# Shaping an antibody against an XdhC family protein

A tryptophan on a β-strand marks this site on an XdhC family protein from Paenibacillus. The binder is an antibody Fv, numbered sequentially along each chain. Every structure here is computed, and every effect on binding is judged from those models rather than measured.

Target: MEELIHALDDCRSEHRACVVATIVDVDGSAYRREGARCLIHTDGEVTGILSGGCIEEDLREHAQEVLRTLEPRKLLYDFRIGEDEVWGIGLGCNGAITVWLEPFDPVRAPDAADRICLLYTS

Starting design: VH: EVQLVESGGGLVQPGGSLRLSCAASGFTLSGYMMTWVRQAPGKGLEWVSYIWEGFGSIYYADSVKGRFTISRDNSKNTLYLQMNSLRAEDTAVYYCAREDFRRSPHGIDVWGQGTLVTVSS VL: DIQMTQSPSSLSASVGDRVTITCQASQDIDIFLNWYQQKPGKAPKLLIYDATKLHTGVPSRFSGSGSGTDFTFTISSLQPEDIATYYCQQDSYAPETFGQGTKVEIK

Here is the predicted structure of the unmutated complex.
Amino acid sequence: MEELIHALDDCRSEHRACVVATIVDVDGSAYRREGARCLIHTDGEVTGILSGGCIEEDLREHAQEVLRTLEPRKLLYDFRIGEDEVWGIGLGCNGAITVWLEPFDPVRAPDAADRICLLYTS
Amino acid sequence: EVQLVESGGGLVQPGGSLRLSCAASGFTLSGYMMTWVRQAPGKGLEWVSYIWEGFGSIYYADSVKGRFTISRDNSKNTLYLQMNSLRAEDTAVYYCAREDFRRSPHGIDVWGQGTLVTVSS
Amino acid sequence: DIQMTQSPSSLSASVGDRVTITCQASQDIDIFLNWYQQKPGKAPKLLIYDATKLHTGVPSRFSGSGSGTDFTFTISSLQPEDIATYYCQQDSYAPETFGQGTKVEIK
Repeated sequence: MEELIHALDDCRSEHRACVVATIVDVDGSAYRREGARCLIHTDGEVTGILSGGCIEEDLREHAQEVLRTLEPRKLLYDFRIGEDEVWGIGLGCNGAITVWLEPFDPVRAPDAADRICLLYTS
Repeated sequence: EVQLVESGGGLVQPGGSLRLSCAASGFTLSGYMMTWVRQAPGKGLEWVSYIWEGFGSIYYADSVKGRFTISRDNSKNTLYLQMNSLRAEDTAVYYCAREDFRRSPHGIDVWGQGTLVTVSS
Repeated sequence: DIQMTQSPSSLSASVGDRVTITCQASQDIDIFLNWYQQKPGKAPKLLIYDATKLHTGVPSRFSGSGSGTDFTFTISSLQPEDIATYYCQQDSYAPETFGQGTKVEIK
């Protein structure tokens, strides 16, 4: 949590964009639970951990789209059955998670960025 | 019993302002994504705005951005929509609604009965 | 914004008929498609969420299918109390968007 807050404050003060990814629903078992967050930076670097490797690569791809459009996105990752089962079991991702991606862009959307920063300072 | 009750609708002139209230009972607002959805007479449903307790907590439809402000008071368990610079096309029934991202079911599972806003000279 | 296109705009059917409504999204929304029933003068009521899952208390004659961009809503045996307008809605992207609605009437 403190790492995330610090990274957001750095992005705001340096006028850099990122994407906030939040787990909003978990069905079954998952590496992290509802409320877990990470930041996906414009260079692809990630601050924080959601899945221990299960979804972070895919999240980076979707984060680029969210930054381009400034539109939030809801994504489903289901690791229980099928081609992802072995991958998910090995990394502790045995359920399904819903992730909310939100743009943070202090240049193109300063009001939204200010609201996000106010949430972590209260 | 879970319930949402809207109030504050009425007749207003173009350029005027209104504040809608939505009182929640039977659940705590802070655990949910709360939304306003409107329906112009004889028309379909249009999403207006939502607020939730995550990062990036507030979003608006382009048609109302800069004119409407969503807020909530968790101590009163009440959602608000401040509507400024009203236009004739804002005439609609305004529904307060609840969406639960953290538990099933997903989707908008609780709706108020709506409050009518009429913008007319 | 994601456009949601429902078909048909209206239909009439007899009690006991199978009714099918389709909804097409302008881009891939995974399974994040919901169906609502709205009776005249009333607020909408959630019937189906995540494309296929019945909301609590909804009769089993209602069902949904699809993923990606193409979705279907079915009433297996139309009842008189099913007269309403039905809406699809995506909640994968903000802003959440609704289809234009399908009015269902009894012949």

Initially, heavy-chain W52 and F101 rest against target W100, while the light-chain CDR3 loop runs along target P72, R73 and K74. Each trial alters the working design, the best so far.

## Trial 1: heavy-chain Y to K at position 50 and G to T at position 54, light-chain D to P at position 91

Q: How do these replacements affect affinity?

A: Predicted affinity decreases, and the starting design stays. No reliable complex emerges, so the new contacts are unknown. Proline cannot make light-chain D91's salt bridge to target K74, and heavy-chain K50 puts charge near target P72 and W100. Either could contribute.

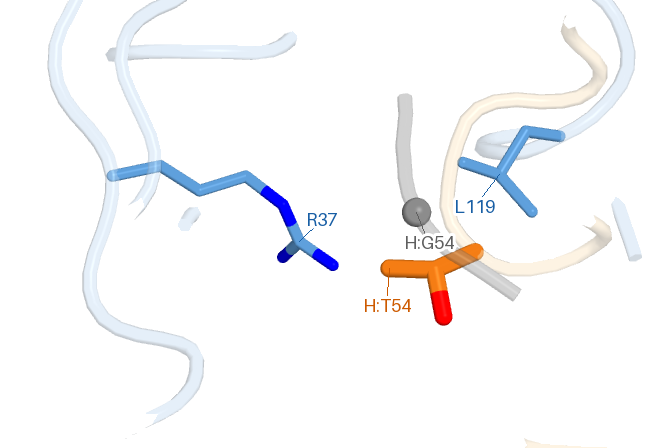
Heavy-chain G to T at position 54 near target R37 and L119, with the old side chain gray, the new orange and the target blue. Only one of the repeated predictions is pictured each time, with dashes for its possible hydrogen bonds; a bond that most other predictions lack is treated as absent in the text.

## Trial 2: heavy-chain G to E at position 54 and R to K at position 102

Q: Do these undermine what the working design does well?

A: No, they build on it greatly in the prediction, and both carry forward. Heavy-chain K102 settles against target V24, which arginine only grazed. Heavy-chain E54, like the glycine, merely brushes target R37 and L119, while neighboring F55 trades target V20 and I116 for T22. These modest shifts do not fully explain the gain.

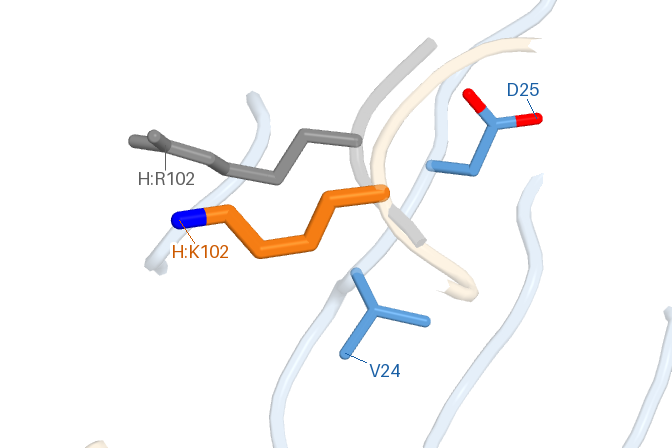
Heavy-chain R to K at position 102, with target V24 and D25.

## Trial 3: heavy-chain Y to R at position 50 and K to R at position 102

Q: What would you expect from this pair?

A: Expect much weaker binding, so neither is kept. The model finds no dependable placement. Heavy-chain R102 allowed one in the starting design, which casts suspicion on the new charge at position 50, though undoing K102 may also cost something.

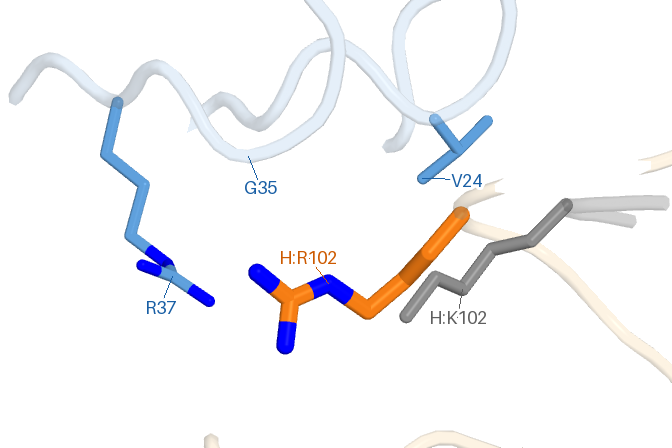
Heavy-chain K to R at position 102, with target V24, G35 and R37.

## Trial 4: heavy-chain F to L at position 55 and Y to S at position 59

Q: Would swapping these in be an upgrade?

A: Yes, a predicted upgrade, and both join the working design. Heavy-chain L55 retains target T22 and W100 but releases V24, which heavy-chain W52 picks up. Heavy-chain S59 gives up tyrosine's contacts with the target loop from L70 to P72. Meanwhile, heavy-chain Y50 meets target W100 and heavy-chain K65 forms a salt bridge with target E71. Smaller side chains may let their neighbors settle closer.

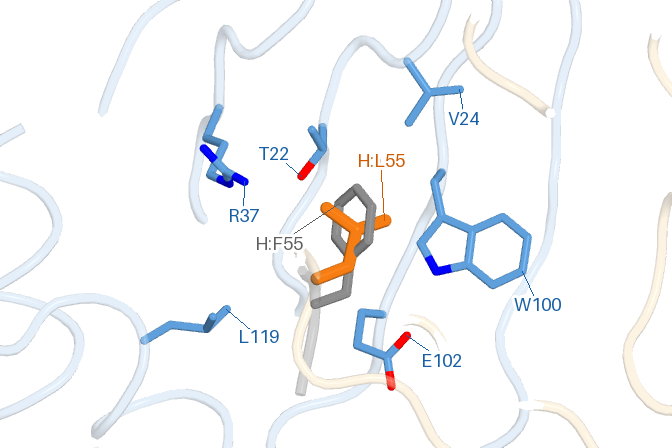
Heavy-chain F to L at position 55, with target T22, V24 and W100.

## Trial 5: heavy-chain S to R at position 57, light-chain Y to W at position 93

Q: Is there any binding penalty?

A: Yes, a large predicted penalty, and both are dropped. Heavy-chain R57 turns serine's hydrogen bond with target E102 into a salt bridge. Light-chain W93 lies against target E65 and R73 but loses the hydrogen bond to R73. Heavy-chain Y50, G56 and K65 also lose contacts, suggesting that the added bulk disturbs the surrounding fit.

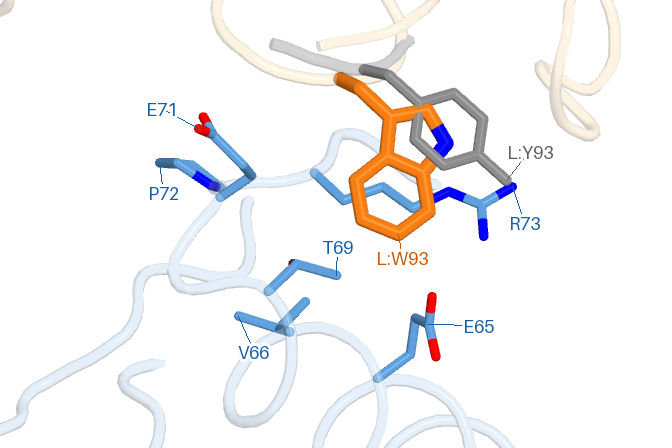
Light-chain Y to W at position 93, with target E65 and R73.

## Trial 6: heavy-chain K to H at position 102, light-chain F to Y at position 32

Q: Is binding lost?

A: Yes, modelled binding declines, and the working design stands. Heavy-chain H102 only skims target V24 and D25, as lysine does here. Light-chain Y32 keeps phenylalanine's contacts with target K74, L75, L76 and T98, adding a hydrogen bond to T98. Heavy-chain K65 loses its salt bridge to target E71, but the cause of the decline is unclear.

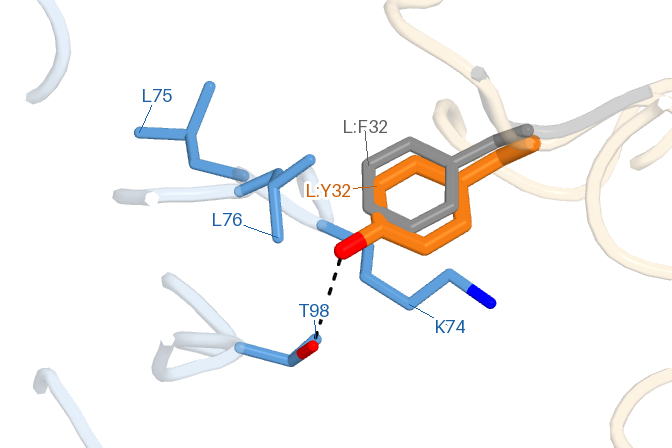
Light-chain F to Y at position 32, with target K74, L75, L76 and T98.

## Trial 7: heavy-chain S to G at position 57, light-chain Y to E at position 93

Q: How does affinity respond?

A: Predicted affinity falls sharply, and neither is retained. No trustworthy complex results. Glycine lacks the hydroxyl that bonds to target E102, and glutamate lacks the ring that lies against target R73. Complementary charge is apparently not enough to rescue the pair.

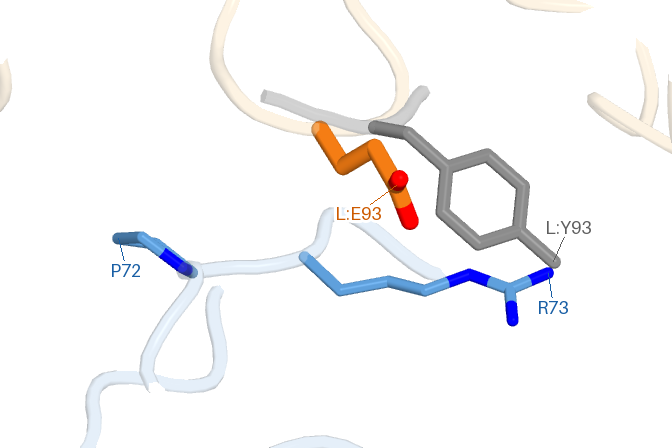
Light-chain Y to E at position 93, with target P72 and R73.

## Trial 8: heavy-chain F to I at position 101, light-chain A to T at position 94

Q: Does this pair undercut the working design?

A: No, it improves predicted binding and carries forward. Light-chain T94 keeps the backbone hydrogen bond to target P72, adds another to that residue's backbone and nestles against it. Heavy-chain I101 loses phenylalanine's contacts with target K74 and W100, while heavy-chain P105 gains a backbone hydrogen bond to target K74. The new polar contacts may outweigh the lost ring.

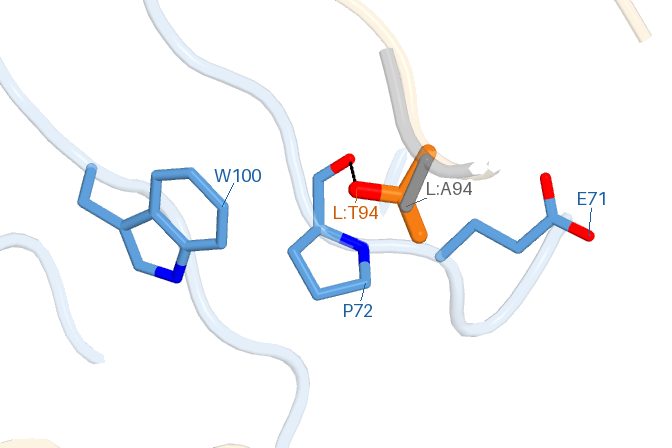
Light-chain A to T at position 94, with target E71, P72 and W100.

## Trial 9: heavy-chain S to Y at position 59 and D to N at position 100, light-chain S to K at position 92

Q: What should these replacements do to binding?

A: Expect stronger binding, probably; all three enter the working design. The restored heavy-chain Y59 touches target P72 and E102 and hydrogen-bonds to E102. Heavy-chain N100 makes no lasting contact, just like aspartate, but heavy-chain M33 and I101 now reach target W100. Light-chain K92 keeps only the backbone pairing with target K74, shedding serine's other hydrogen bonds. Closer packing around target W100 plausibly compensates.

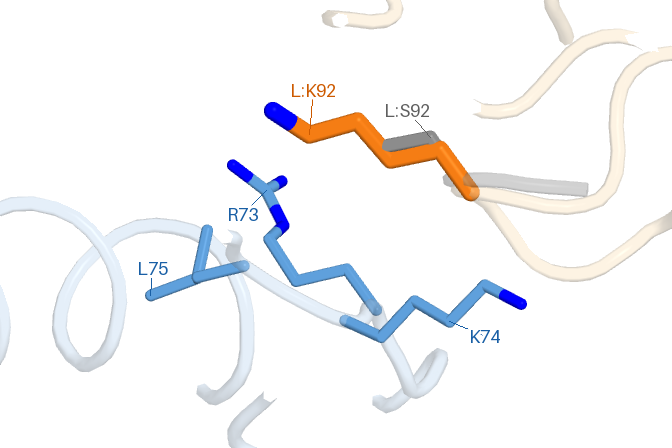
Light-chain S to K at position 92, with target R73, K74 and L75.

## Trial 10: heavy-chain Y to I at position 50, light-chain K to W at position 92

Q: Suppose these are swapped in: is that an upgrade?

A: No, a major predicted downgrade, so both are discarded. Heavy-chain I50 still meets target W100. Light-chain W92 leans on target R73 and L75 and hydrogen-bonds to K74's backbone, but the backbone-to-backbone pairing disappears. Heavy-chain H106 also loses its hydrogen bond to target D25. The bulky ring may pull the light-chain loop out of alignment.

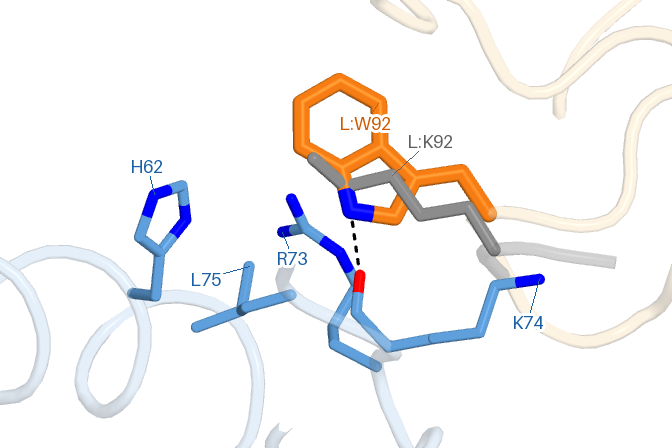
Light-chain K to W at position 92, with target R73, K74 and L75.

## Trial 11: light-chain D to S at position 30 and Y to K at position 93

Q: Do these carry a binding penalty?

A: None is predicted, and no bonus either, so the working design stays. Light-chain position 30 only grazes target L76 either way. Light-chain K93 lies along target R73 as tyrosine does, despite their like charges. Its hydrocarbon stem may stand in for the ring.

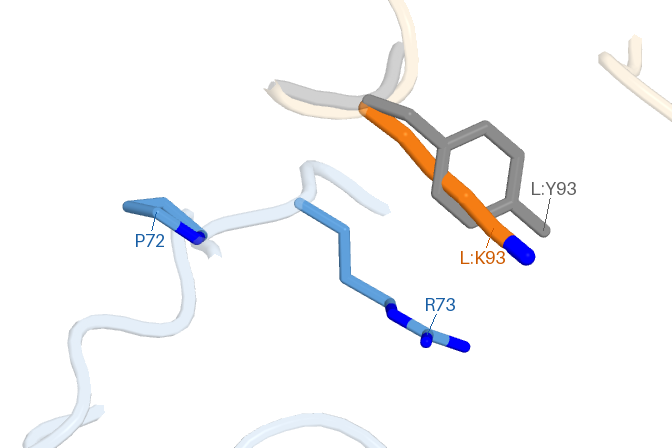
Light-chain Y to K at position 93, with target P72 and R73.

## Trial 12: heavy-chain S to I at position 57, light-chain K to R at position 92

Q: Is any binding given up?

A: Yes, computed binding declines, and neither is adopted. Light-chain R92 preserves the backbone pairing with target K74 and adds a hydrogen bond there. Heavy-chain I57 touches target W100 and E102 but has no hydroxyl, and heavy-chain Y59 loses E102 too. Leaving that carboxylate without these partners is a likely cost.

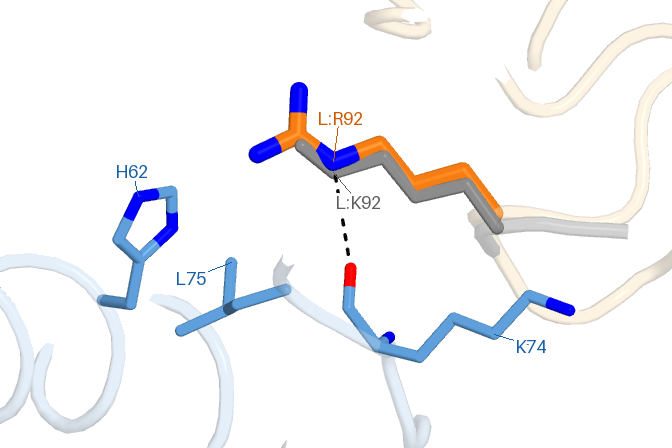
Light-chain K to R at position 92, with target H62, K74 and L75.

## Trial 13: heavy-chain S to G at position 57, light-chain D to Y at position 91

Q: What is the effect on affinity?

A: Predicted affinity drops steeply, and both are set aside. Heavy-chain positions 57 and 59 again lose their hydrogen bonds to target E102. Light-chain Y91 contacts target K74 and bonds to it through the backbone, but cannot replace the salt bridge. Both charged target residues lose partners, and either loss could matter.

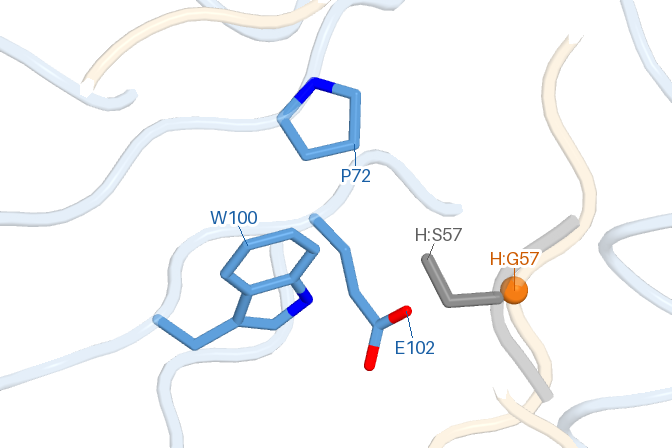
Heavy-chain S to G at position 57, with target P72, W100 and E102.

## Trial 14: heavy-chain W to L at position 52 and H to E at position 106, light-chain T to V at position 94

Q: Do these undermine the working design's strengths?

A: Yes, in the prediction they do, and none is kept. Heavy-chain L52 holds target W100 but not V24. Heavy-chain E106 trades a hydrogen bond to target D25 for a salt bridge with target K74. Light-chain V94 touches target E71 and P72 without the backbone bond. The antibody shifts, taking heavy-chain M33, Y50 and L55 off target W100, which probably outweighs the new contacts.

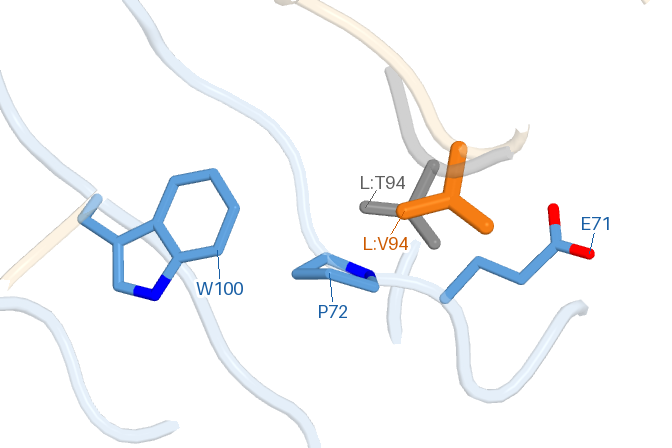
Light-chain T to V at position 94, with target E71, P72 and W100.

## Trial 15: heavy-chain G to W at position 56, light-chain F to Y at position 32

Q: What would you expect against the target?

A: Expect far weaker binding; the working design is unchanged. Heavy-chain W56 keeps its backbone bond to target R115 and spreads over target V20, E102, R115, I116 and L119. Light-chain Y32 hydrogen-bonds to target L76's backbone but loses L75 and T98. Despite the added surface, replacing flexible glycine may strain the loop, and the tyrosine may share the blame.

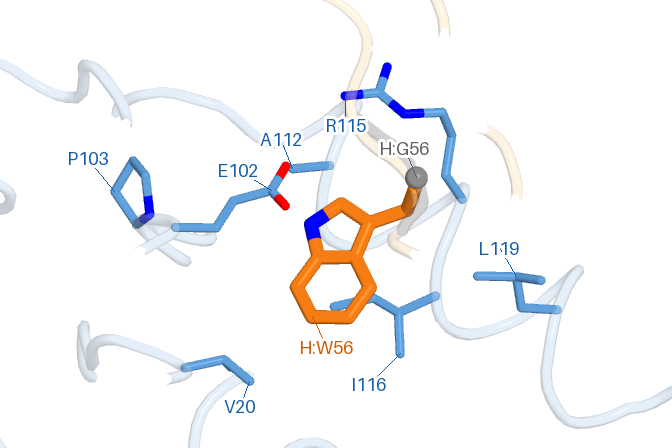
Heavy-chain G to W at position 56, with target V20, E102, R115, I116 and L119.

## Trial 16: heavy-chain Y to K at position 50, light-chain F to S at position 32

Q: Would this swap be an upgrade?

A: No, a severe predicted downgrade, and both are dropped. Heavy-chain K50 scarcely reaches target W100. Light-chain S32 only brushes target K74, abandoning L75, L76 and T98. Losing aromatic cover over both patches plausibly explains the fall.

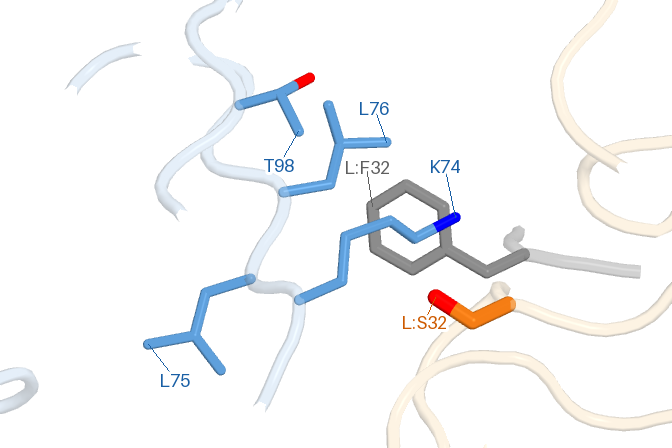
Light-chain F to S at position 32, with target K74, L75, L76 and T98.

## The resulting design

The best design comes from trial 9. Its interface is modelled with confidence, and its predicted binding far exceeds the start's. It gains heavy-chain E54, L55, N100, I101 and K102, and light-chain K92 and T94.

Final design: VH: EVQLVESGGGLVQPGGSLRLSCAASGFTLSGYMMTWVRQAPGKGLEWVSYIWEELGSIYYADSVKGRFTISRDNSKNTLYLQMNSLRAEDTAVYYCARENIKRSPHGIDVWGQGTLVTVSS VL: DIQMTQSPSSLSASVGDRVTITCQASQDIDIFLNWYQQKPGKAPKLLIYDATKLHTGVPSRFSGSGSGTDFTFTISSLQPEDIATYYCQQDKYTPETFGQGTKVEIK

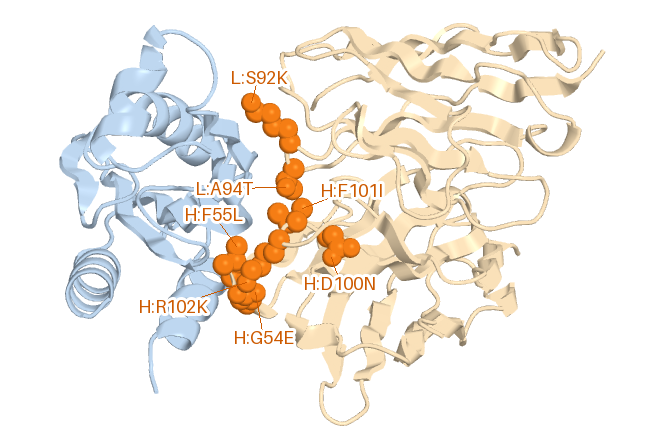
The final complex, with the target pale blue, the binder pale orange and side chains that differ from the start as orange spheres.

## What this target wants

Replacements always come in groups here, so each preference is an inference. The predictions favor nonpolar and aromatic cover over target W100 from heavy-chain M33, Y50, W52, L55 and I101, with W52, I101 and K102 also meeting target V24. Nearby, they favor hydroxyls at heavy-chain positions 57 and 59 for target E102, heavy-chain H106 for target D25, and heavy-chain G56 and I58 beside target R115.

On the light chain, they favor phenylalanine at position 32 over target K74, L75, L76 and T98, aspartate at 91 opposite target K74, and backbone hydrogen bonds from positions 92 and 94 to target K74 and P72. Light-chain positions 30 and 93 tolerate serine and lysine together.

The predictions argue against positive charge at heavy-chain 50, losing serine at heavy-chain 57, tyrosine or serine at light-chain 32, and tryptophan at heavy-chain 56 or light-chain 92 and 93. New contacts often fail to pay off when established ones are lost.